# Designing a nanobody against Veg protein

The target is Veg protein, or possibly one domain of it: MSTRLTLNSIRKSIEDHVGEKVKLRANGGRKKILENEGILESVHPSIFVVRLQKDTQRKVTYSYSDVLTKTVQLDFVG

The starting binder is a nanobody of 113 residues: DVQLVESGGGLVQPGGSLRLSCAASESIAGIFLLAWYRQGPGEQRELVAVIIDERNTNYADSVKGRFTISRDNAKNMVYLLMSNLRPEDTAVYYCNRNENGPWGQGTQVTVSS

Co-folded model of the target and the binder:
């Protein structure tokens, strides 16, 4: 119940940042930390899409639950 | 990495209030999600409060209406204002960006009758 409300709040807040530069840091398993930078390109009901800065032909998707539960850290300042 | 250091814990009577502080080593202005967790004796660590962006908050049911999370980007601080404290709130409280650590030392809150 509270998790569902939290996910909705995450989604709505992320929508406000479409077009902004975003840094993402996520646990890639075992001992690996995955870091990506790009532009928040679009939001969808369960996922959002980041276009990578280093390779603008590439996009990476993340779920809103990953932000809450899988240690995906978001920074929108830069 | 941003380092987060908790403080402000202590011994308080039931019904009392306490404000916990979380000092960040770097600017928190762009950090999307910040949270307080707690771990009671013999219990698993649990999410207590979350602040999403700068205004959207959510709370564990056990603390809703009694605890308030806030952030002050100018001072690089996150706060947890606790009121109407109960013995069940006794725990080490942690501030973090995610569920998997790394965890700081935390700050002990003890509510004793």
């Amino acid at each position: 119940m509270s998790t569902r409300l939290t996910l909705n709040s995450i989604r709505k807040s992320i929508e406000d940042h479409v077009g902004e530069k975003v840094k993402l840091r996520a646990n890639g398993g075992r001992k690996k930390i995955l870091e990506n930078e790009g532009i928040l390109e679009s939001v969808h009901p369960s996922i959002f899409v980041v276009r990578l800065q280093k390779d603008t032909q590439r996009k990476v998707t993340y779920s809103y639950s990953d932000v809450l539960t899988k240690t995906v850290q978001l920074d929108f300042v830069g | 990495d941003v380092q987060l250091v908790e403080s402000g814990g202590g011994l308080v009577q039931p019904g009392g209030s306490l404000r916990l502080s979380c000092a960040a080593s770097e600017s928190i202005a762009g950090i999307f999600l910040l949270a307080w967790y707690r771990q009671g004796p013999g219990e698993q660590r649990e999410l207590v409060a979350v602040i999403i962006d700068e205004r959207n908050t959510n709370y564990a049911d056990s603390v809703k209406g009694r605890f308030t999370i806030s952030r002050d980007n100018a001072k690089n601080m996150v706060y947890l204002l606790m009121s109407n404290l109960r013995p069940e709130d006794t725990a080490v409280y942690y501030c973090n960006r995610n569920e998997n650590g790394p965890w700081g030392q935390g700050t002990q809150v003890t509510v004793s009758s």

The site combines helical residues of the target, including Ile10, Ser13 and His17, with a strand carrying Gln73, Leu74 and Asp75. The nanobody reaches it mainly through its three variable loops, CDR1, CDR2 and CDR3. Numbering is sequential along each chain and follows no antibody scheme.

Every structure and binding effect here is computed, not measured. Each candidate makes its swaps in the incumbent, the best binder so far, and is compared with it.

## 1. Asn100Leu

Asn100, in CDR3, only grazes target Asn27, Lys70 and Thr71. Will the target be bound less tightly after Asn100Leu?

Result: No, more tightly, the prediction says. Leucine rests against target Ile33, Lys70 and Gln73, probably burying nonpolar surface that the polar asparagine left unused. This candidate becomes the incumbent.

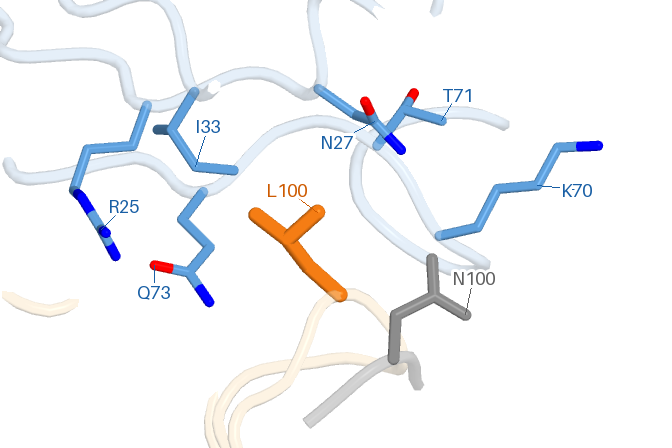
Asn100Leu near target Ile33, Lys70 and Gln73, with the old side chain gray, the new one orange and target residues blue. Each close-up shows one of several predicted models, with close polar atoms joined by dashes; the discussion ignores those that don't recur across predictions.

## 2. Asp53Glu and Arg55Tyr

In CDR2, Asp53 touches target Ser13 and hydrogen-bonds to His17, while Arg55 forms a salt bridge with target Asp16. Predict the consequence of Asp53Glu and Arg55Tyr for engagement.

Result: Probably weaker engagement. Glutamate keeps the His17 bond but leaves Ser13, and uncharged tyrosine finds no steady partner. Either loss could contribute.

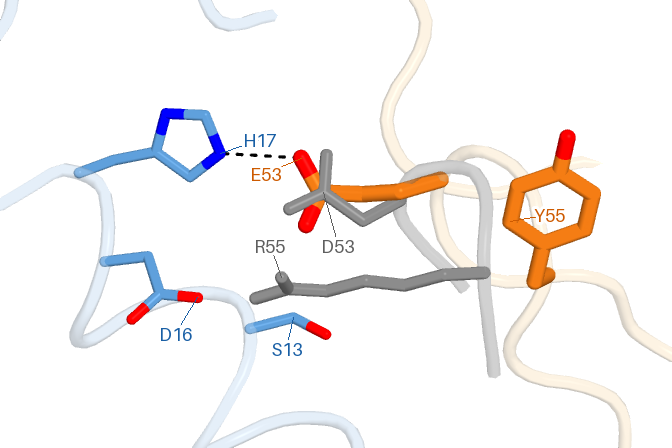
Asp53Glu and Arg55Tyr with target Ser13, Asp16 and His17.

## 3. Asp53Asn and Glu99Asp

Asp53 bonds to target His17, and Glu99, in CDR3, lies against target Lys70. In your opinion, do Asp53Asn and Glu99Asp push affinity up or down?

Result: Down, and far down, in the prediction. No reliable complex emerges. Removing one charge and shortening the reach of another both look mild, and their effects cannot be separated here.

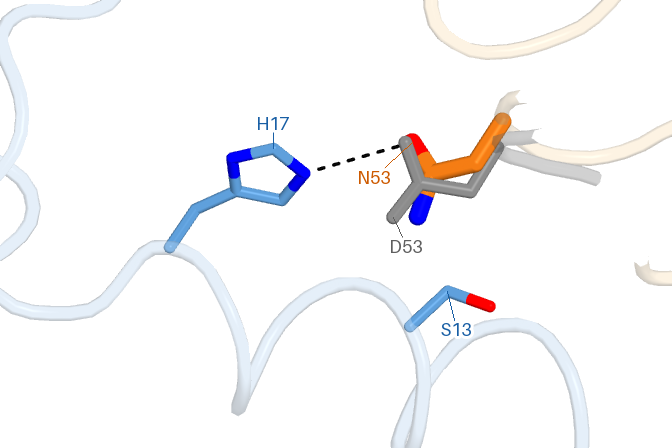
Asp53Asn with target Ser13 and His17.

## 4. Ile31Asp

Ile31, in CDR1, brushes target Leu74 and Asp75. True or false: with Ile31Asp, the nanobody binds less well than the incumbent.

Result: True; it is predicted to bind far less well, and its placement becomes uncertain. The new charge may repel target Asp75, or the loop may need a nonpolar residue here to hold its shape.

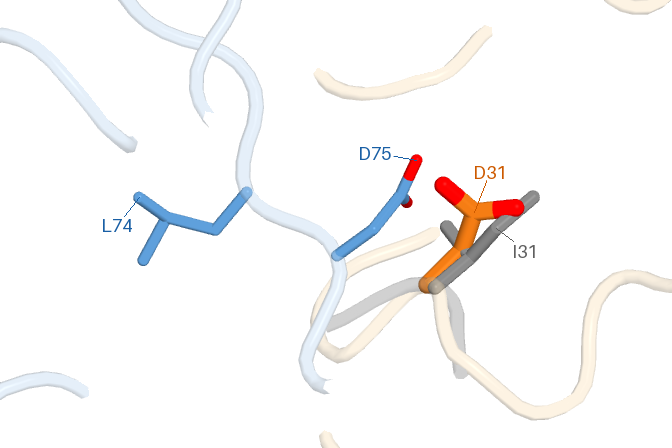
Ile31Asp, laid onto the incumbent's pose, with target Leu74 and Asp75.

## 5. Ile31Gln and Asn98Asp

Ile31 makes only that light contact, whereas Asn98, in CDR3, hydrogen-bonds to target Gln73 and the backbone of Val72. Will the target be bound less tightly after Ile31Gln and Asn98Asp?

Result: Yes, far less tightly by prediction, with no dependable pose. Aspartate lacks asparagine's side-chain hydrogen-bond donor, and position 31 again turns polar. Either might be responsible.

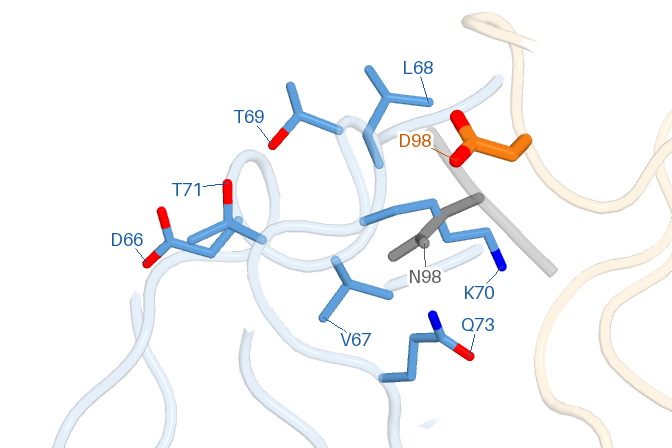
Asn98Asp beside target Asp66 through Thr71, and Gln73.

## 6. Gly30Asn and Asp53Gly

Gly30, in CDR1, pairs backbone to backbone with target Phe76, and Asp53 meets target Ser13 and His17. What do you predict for engagement with Gly30Asn and Asp53Gly?

Result: Probably much weaker engagement. Asn30 keeps the backbone bond and adds contact with target Phe76 and Val77. Gly53 holds nothing steadily, however, and binder Arg55 loses its salt bridge. The CDR2 losses may outweigh the added surface.

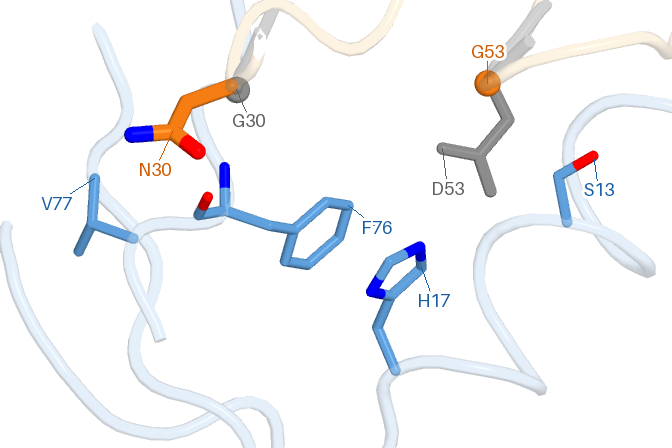
Gly30Asn and Asp53Gly with target Ser13, His17, Phe76 and Val77.

## 7. Ile52Val

Ile52, in CDR2, sits against Ser9 and Ile10 of the target helix. Would you say Ile52Val moves affinity up or down?

Result: Down, as modelled. Valine touches target Leu5 and Ile10, and the pose shifts. The binder gains contact with target Lys70, but its Phe32 leaves target Ile10, and its Leu47 and Val50 leave Met1. Isoleucine's extra carbon seems to help seat the helix.

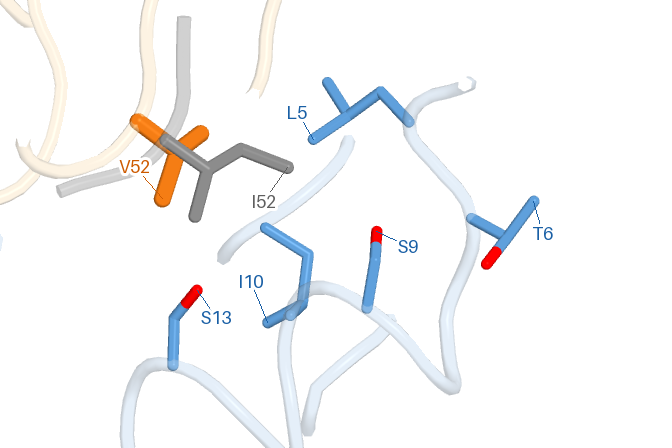
Ile52Val with target Leu5, Ser9 and Ile10.

## 8. Ile52Val and Tyr59Phe

Ile52 meets target Ser9 and Ile10, while Tyr59, at the end of CDR2, skims target Met1. True or false: Ile52Val with Tyr59Phe binds less well than the incumbent.

Result: True, according to the prediction. Val52 retains only target Ile10, Phe59 makes no steady contact, and binder Arg55 loses its salt bridge. Since Ile52Val also loses on its own, it is the likelier cause.

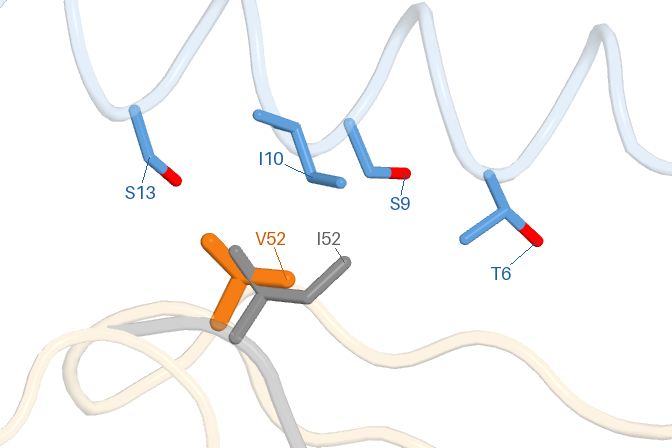
Ile52Val with target Thr6, Ser9, Ile10 and Ser13.

## 9. Phe32Trp and Gly101Asp

Phe32, in CDR1, nestles among target Ile10, Ser13, Ile14, Val67, Leu74 and Phe76, and shares a backbone hydrogen bond with Leu74. Gly101, in CDR3, grazes target Gln73. Will Phe32Trp and Gly101Asp loosen the hold on the target?

Result: Yes, the predicted hold is far looser, and no trustworthy pose is found. Tryptophan may overfill the pocket, although the new charge at 101 could also be at fault.

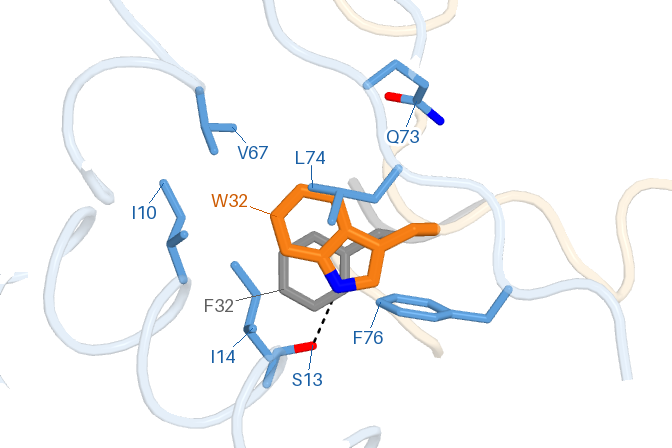
Phe32Trp with target Ile10, Ile14, Val67, Leu74 and Phe76.

## 10. Phe32His

Phe32 occupies that largely nonpolar pocket between the target's helix and strand. Predict what Phe32His does to engagement.

Result: Probably far weaker engagement, with no settled placement. Histidine is also a flat ring, but it is smaller and polar, and the pocket probably offers little to compensate for burying its nitrogens.

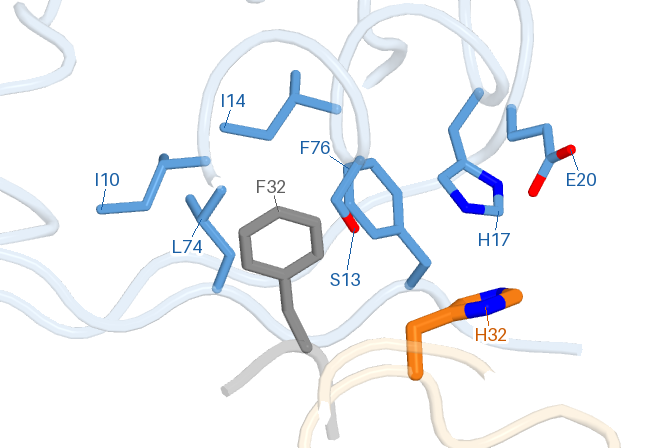
Phe32His with target Ile10, Ile14, Leu74 and Phe76.

## 11. Val50His and Gly101Pro

Val50, in CDR2, leans on target Met1, and Gly101 lies at the edge of target Gln73. Do you expect Val50His and Gly101Pro to raise or lower affinity?

Result: Predicted affinity falls steeply, and the complex cannot be placed reliably. Histidine brings polar bulk to a nonpolar contact, and proline restricts a flexible backbone. Neither effect is isolated.

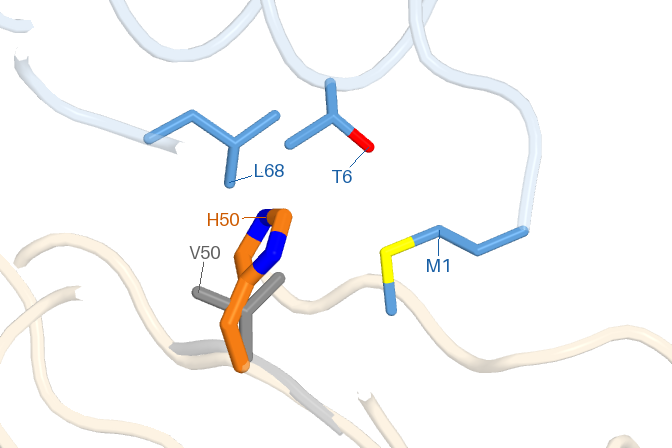
Val50His, laid onto the incumbent's pose, with target Met1, Thr6 and Leu68.

## 12. Phe32Met

Phe32 spans the target pocket from Ile10 and Ile14 to Val67 and Leu74. True or false: Phe32Met binds less well than the incumbent.

Result: True; computed binding is weaker. Methionine keeps target Ile10, Ser13 and Phe76 but loses Ile14, Val67 and Leu74, and binder Asp53 lets go of target His17. A nonpolar chain apparently suits the pocket better than histidine does, yet fills it less well than phenylalanine.

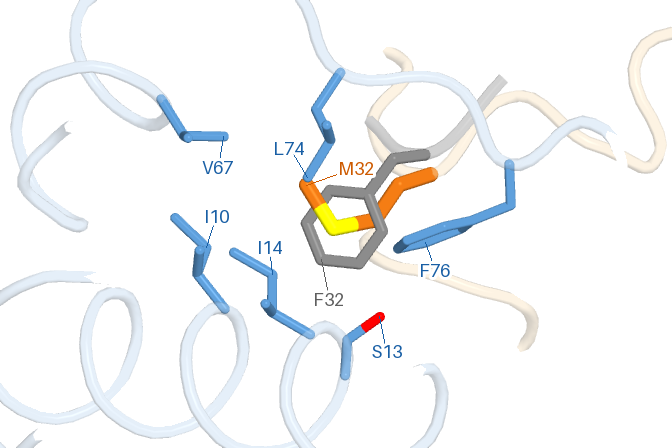
Phe32Met with target Ile10, Ser13, Ile14, Val67, Leu74 and Phe76.

## 13. Val50Trp and Asn98Tyr

Val50 touches target Met1, and Asn98 bonds to target Val72 and Gln73. Will the target be held less tightly after Val50Trp and Asn98Tyr?

Result: Yes, far less tightly, as computed. There is no credible pose to inspect. Either large ring could crowd the interface, and tyrosine is unlikely to reproduce asparagine's short-reach bonds.

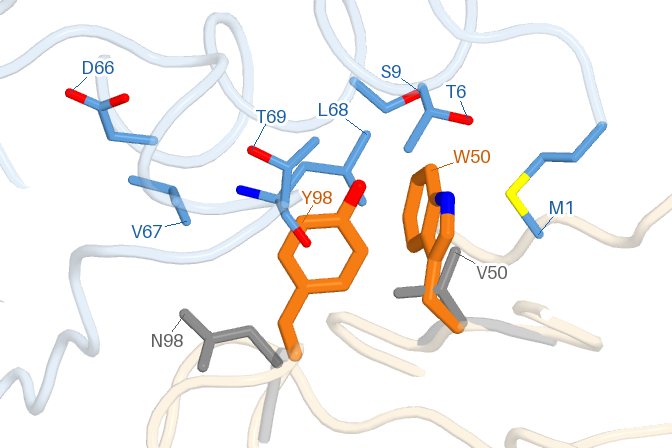
Asn98Tyr and Val50Trp, laid onto the incumbent's pose, with target Met1, Thr6 and Asp66 through Thr69.

## 14. Ile31Val and Gly101Ser

Ile31 brushes target Leu74 and Asp75, and Gly101 grazes target Gln73. Predict the consequence of Ile31Val and Gly101Ser for engagement.

Result: Probably much stronger engagement. Val31 keeps the light contact, while Ser101 hydrogen-bonds to Gln73. Binder Asn58 gains a bond to target Ser9 and binder Asn98 one to the Thr69 backbone, although the Arg55 salt bridge drops out. Serine's hydroxyl is a plausible contributor, but the credit belongs to the pair. Both swaps pass into the new incumbent.

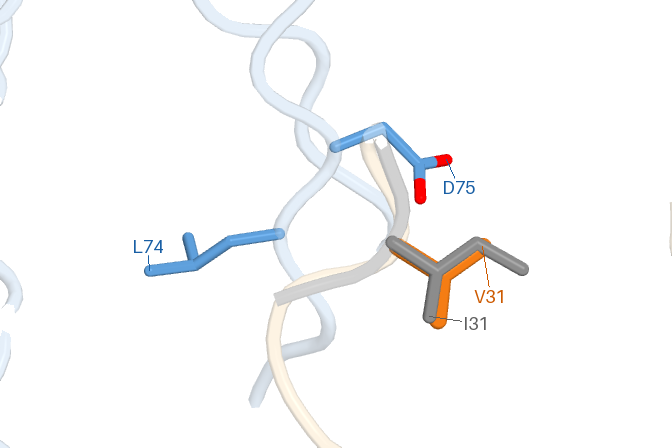
Ile31Val with target Leu74 and Asp75.

## 15. Tyr59Val

Tyr59 still only skims target Met1. In your view, does Tyr59Val push affinity up or down?

Result: Neither direction, the prediction suggests. Valine is just as peripheral, and binder Asn58 trades its bond to target Ser9 for one to Thr6. The ring seems to contribute little, and the incumbent stays.

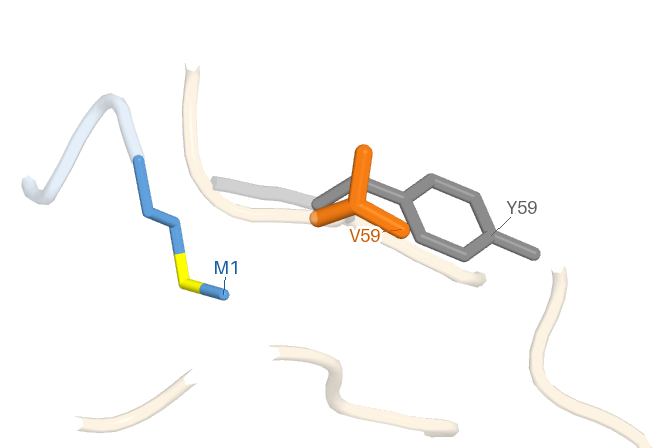
Tyr59Val with target Met1.

## 16. Val50Ile and Asn58Val

Val50 touches target Met1. Asn58, also in CDR2, touches target Met1 and Thr6 and hydrogen-bonds to Ser9. True or false: with Val50Ile and Asn58Val, the nanobody binds less well.

Result: False; it is now predicted to bind better. Ile50 keeps Met1, and Val58 keeps Met1 and Thr6 while giving up the hydrogen bond. The contacts show no obvious gain, though a more nonpolar cover for the methionine may help. This candidate takes over as incumbent.

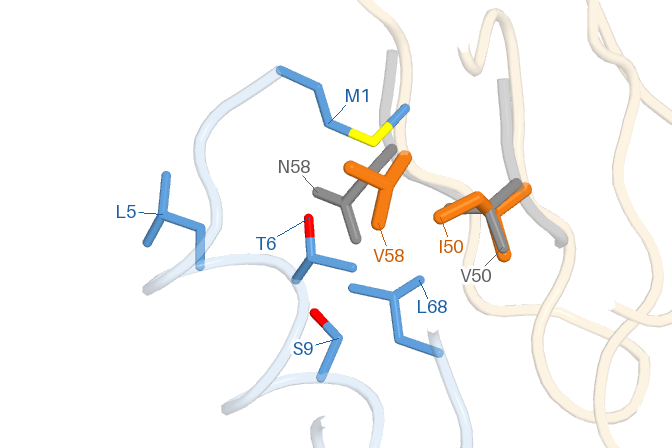
Asn58Val and Val50Ile with target Met1, Thr6 and Ser9.

## 17. Arg97Ala and Ser101Thr

Arg97, in CDR3, lies along target Gln73, bonds to the Leu74 backbone and forms a salt bridge with Asp75. Ser101 bonds to target Gln73. Will Arg97Ala and Ser101Thr leave the target less tightly bound?

Result: Yes, far less tightly in the model, which finds no secure pose. Alanine can replace neither arginine's charge nor its reach, making it the likelier cause, though threonine's extra methyl is not cleared.

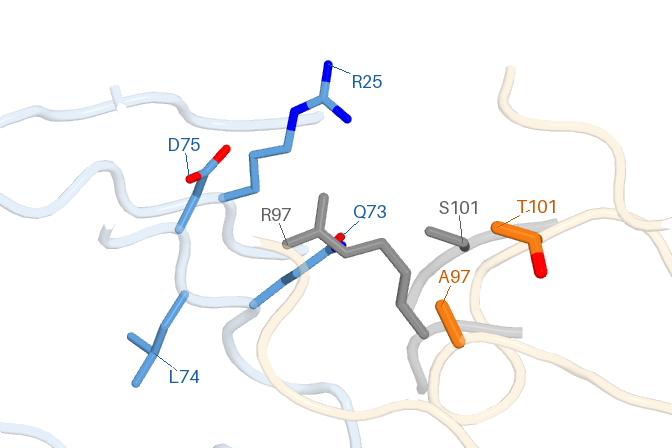
Arg97Ala and Ser101Thr with target Arg25, Gln73, Leu74 and Asp75.

## 18. Gly30Ile and Ser101Ala

Gly30 pairs with the backbone of target Phe76, and Ser101 bonds to target Gln73. What do you predict for engagement with Gly30Ile and Ser101Ala?

Result: Probably much weaker engagement. Ile30 keeps the backbone bond and touches target Asp75, Phe76 and Val77. Ala101 loses Gln73, and binder Arg97 loses its bond to target Leu74. The missing hydroxyl, or bulk at 30, may unsettle the fit along the strand.

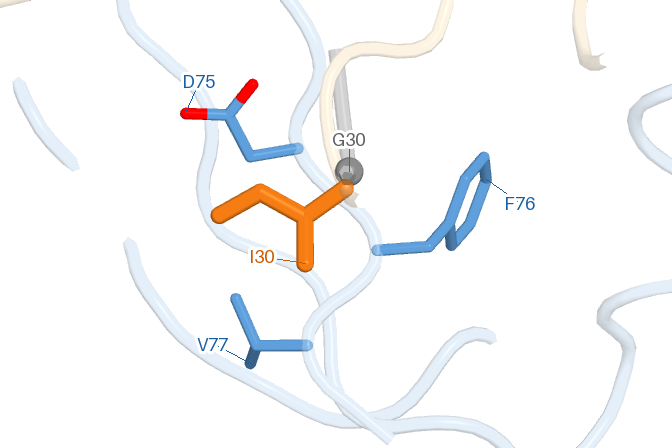
Gly30Ile with target Asp75, Phe76 and Val77.

## 19. Tyr59Phe

Tyr59 remains at the fringe of target Met1. Would you expect Tyr59Phe to send affinity up or down?

Result: Neither direction, it seems from the prediction. Phenylalanine makes the same faint contact, so the hydroxyl appears dispensable. This supports Ile52Val as the trouble in candidate 8. The incumbent stays.

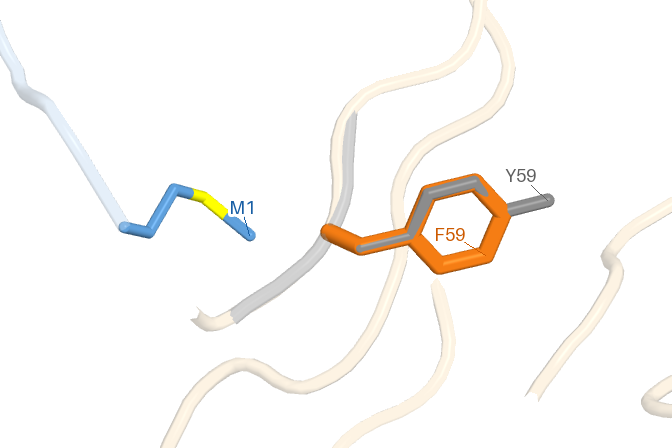
Tyr59Phe with target Met1.

## What this target wants

The best design is candidate 16, which carries Ile31Val, Val50Ile, Asn58Val, Asn100Leu and Gly101Ser: DVQLVESGGGLVQPGGSLRLSCAASESIAGVFLLAWYRQGPGEQRELVAIIIDERNTVYADSVKGRFTISRDNAKNMVYLLMSNLRPEDTAVYYCNRNELSPWGQGTQVTVSS

Its interface is modelled with confidence, and it is predicted to bind far better than the start.

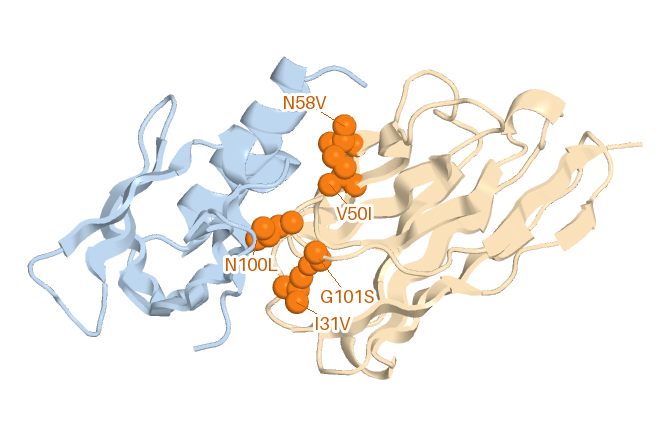
The final complex, with the target pale blue, the binder pale orange and side chains that differ from the start as orange spheres.

The predictions favor a nonpolar core of closely matched size: binder Phe32 in the pocket between helix and strand, and Ile52 against target Ser9 and Ile10. Around it, they favor aliphatic side chains, with binder Ile50 and Val58 over target Met1, Leu100 against target Ile33 and Lys70, and Val31 near the strand.

They also favor keeping the polar partners, although the evidence here comes from paired swaps. Along the target strand, binder Arg97 meets Asp75, binder Asn98 and Ser101 bond to Gln73, and binder Gly30 pairs with the Phe76 backbone. On the helix, binder Asp53 meets His17 and binder Arg55 meets Asp16.

Binder position 59 tolerates valine or phenylalanine. The predictions argue against polar residues at 31 or 32, losing the phenyl ring at 32, and shortening Ile52. With less certainty, they discourage large rings at 50 or 98 and trading established polar bonds for added surface at 30.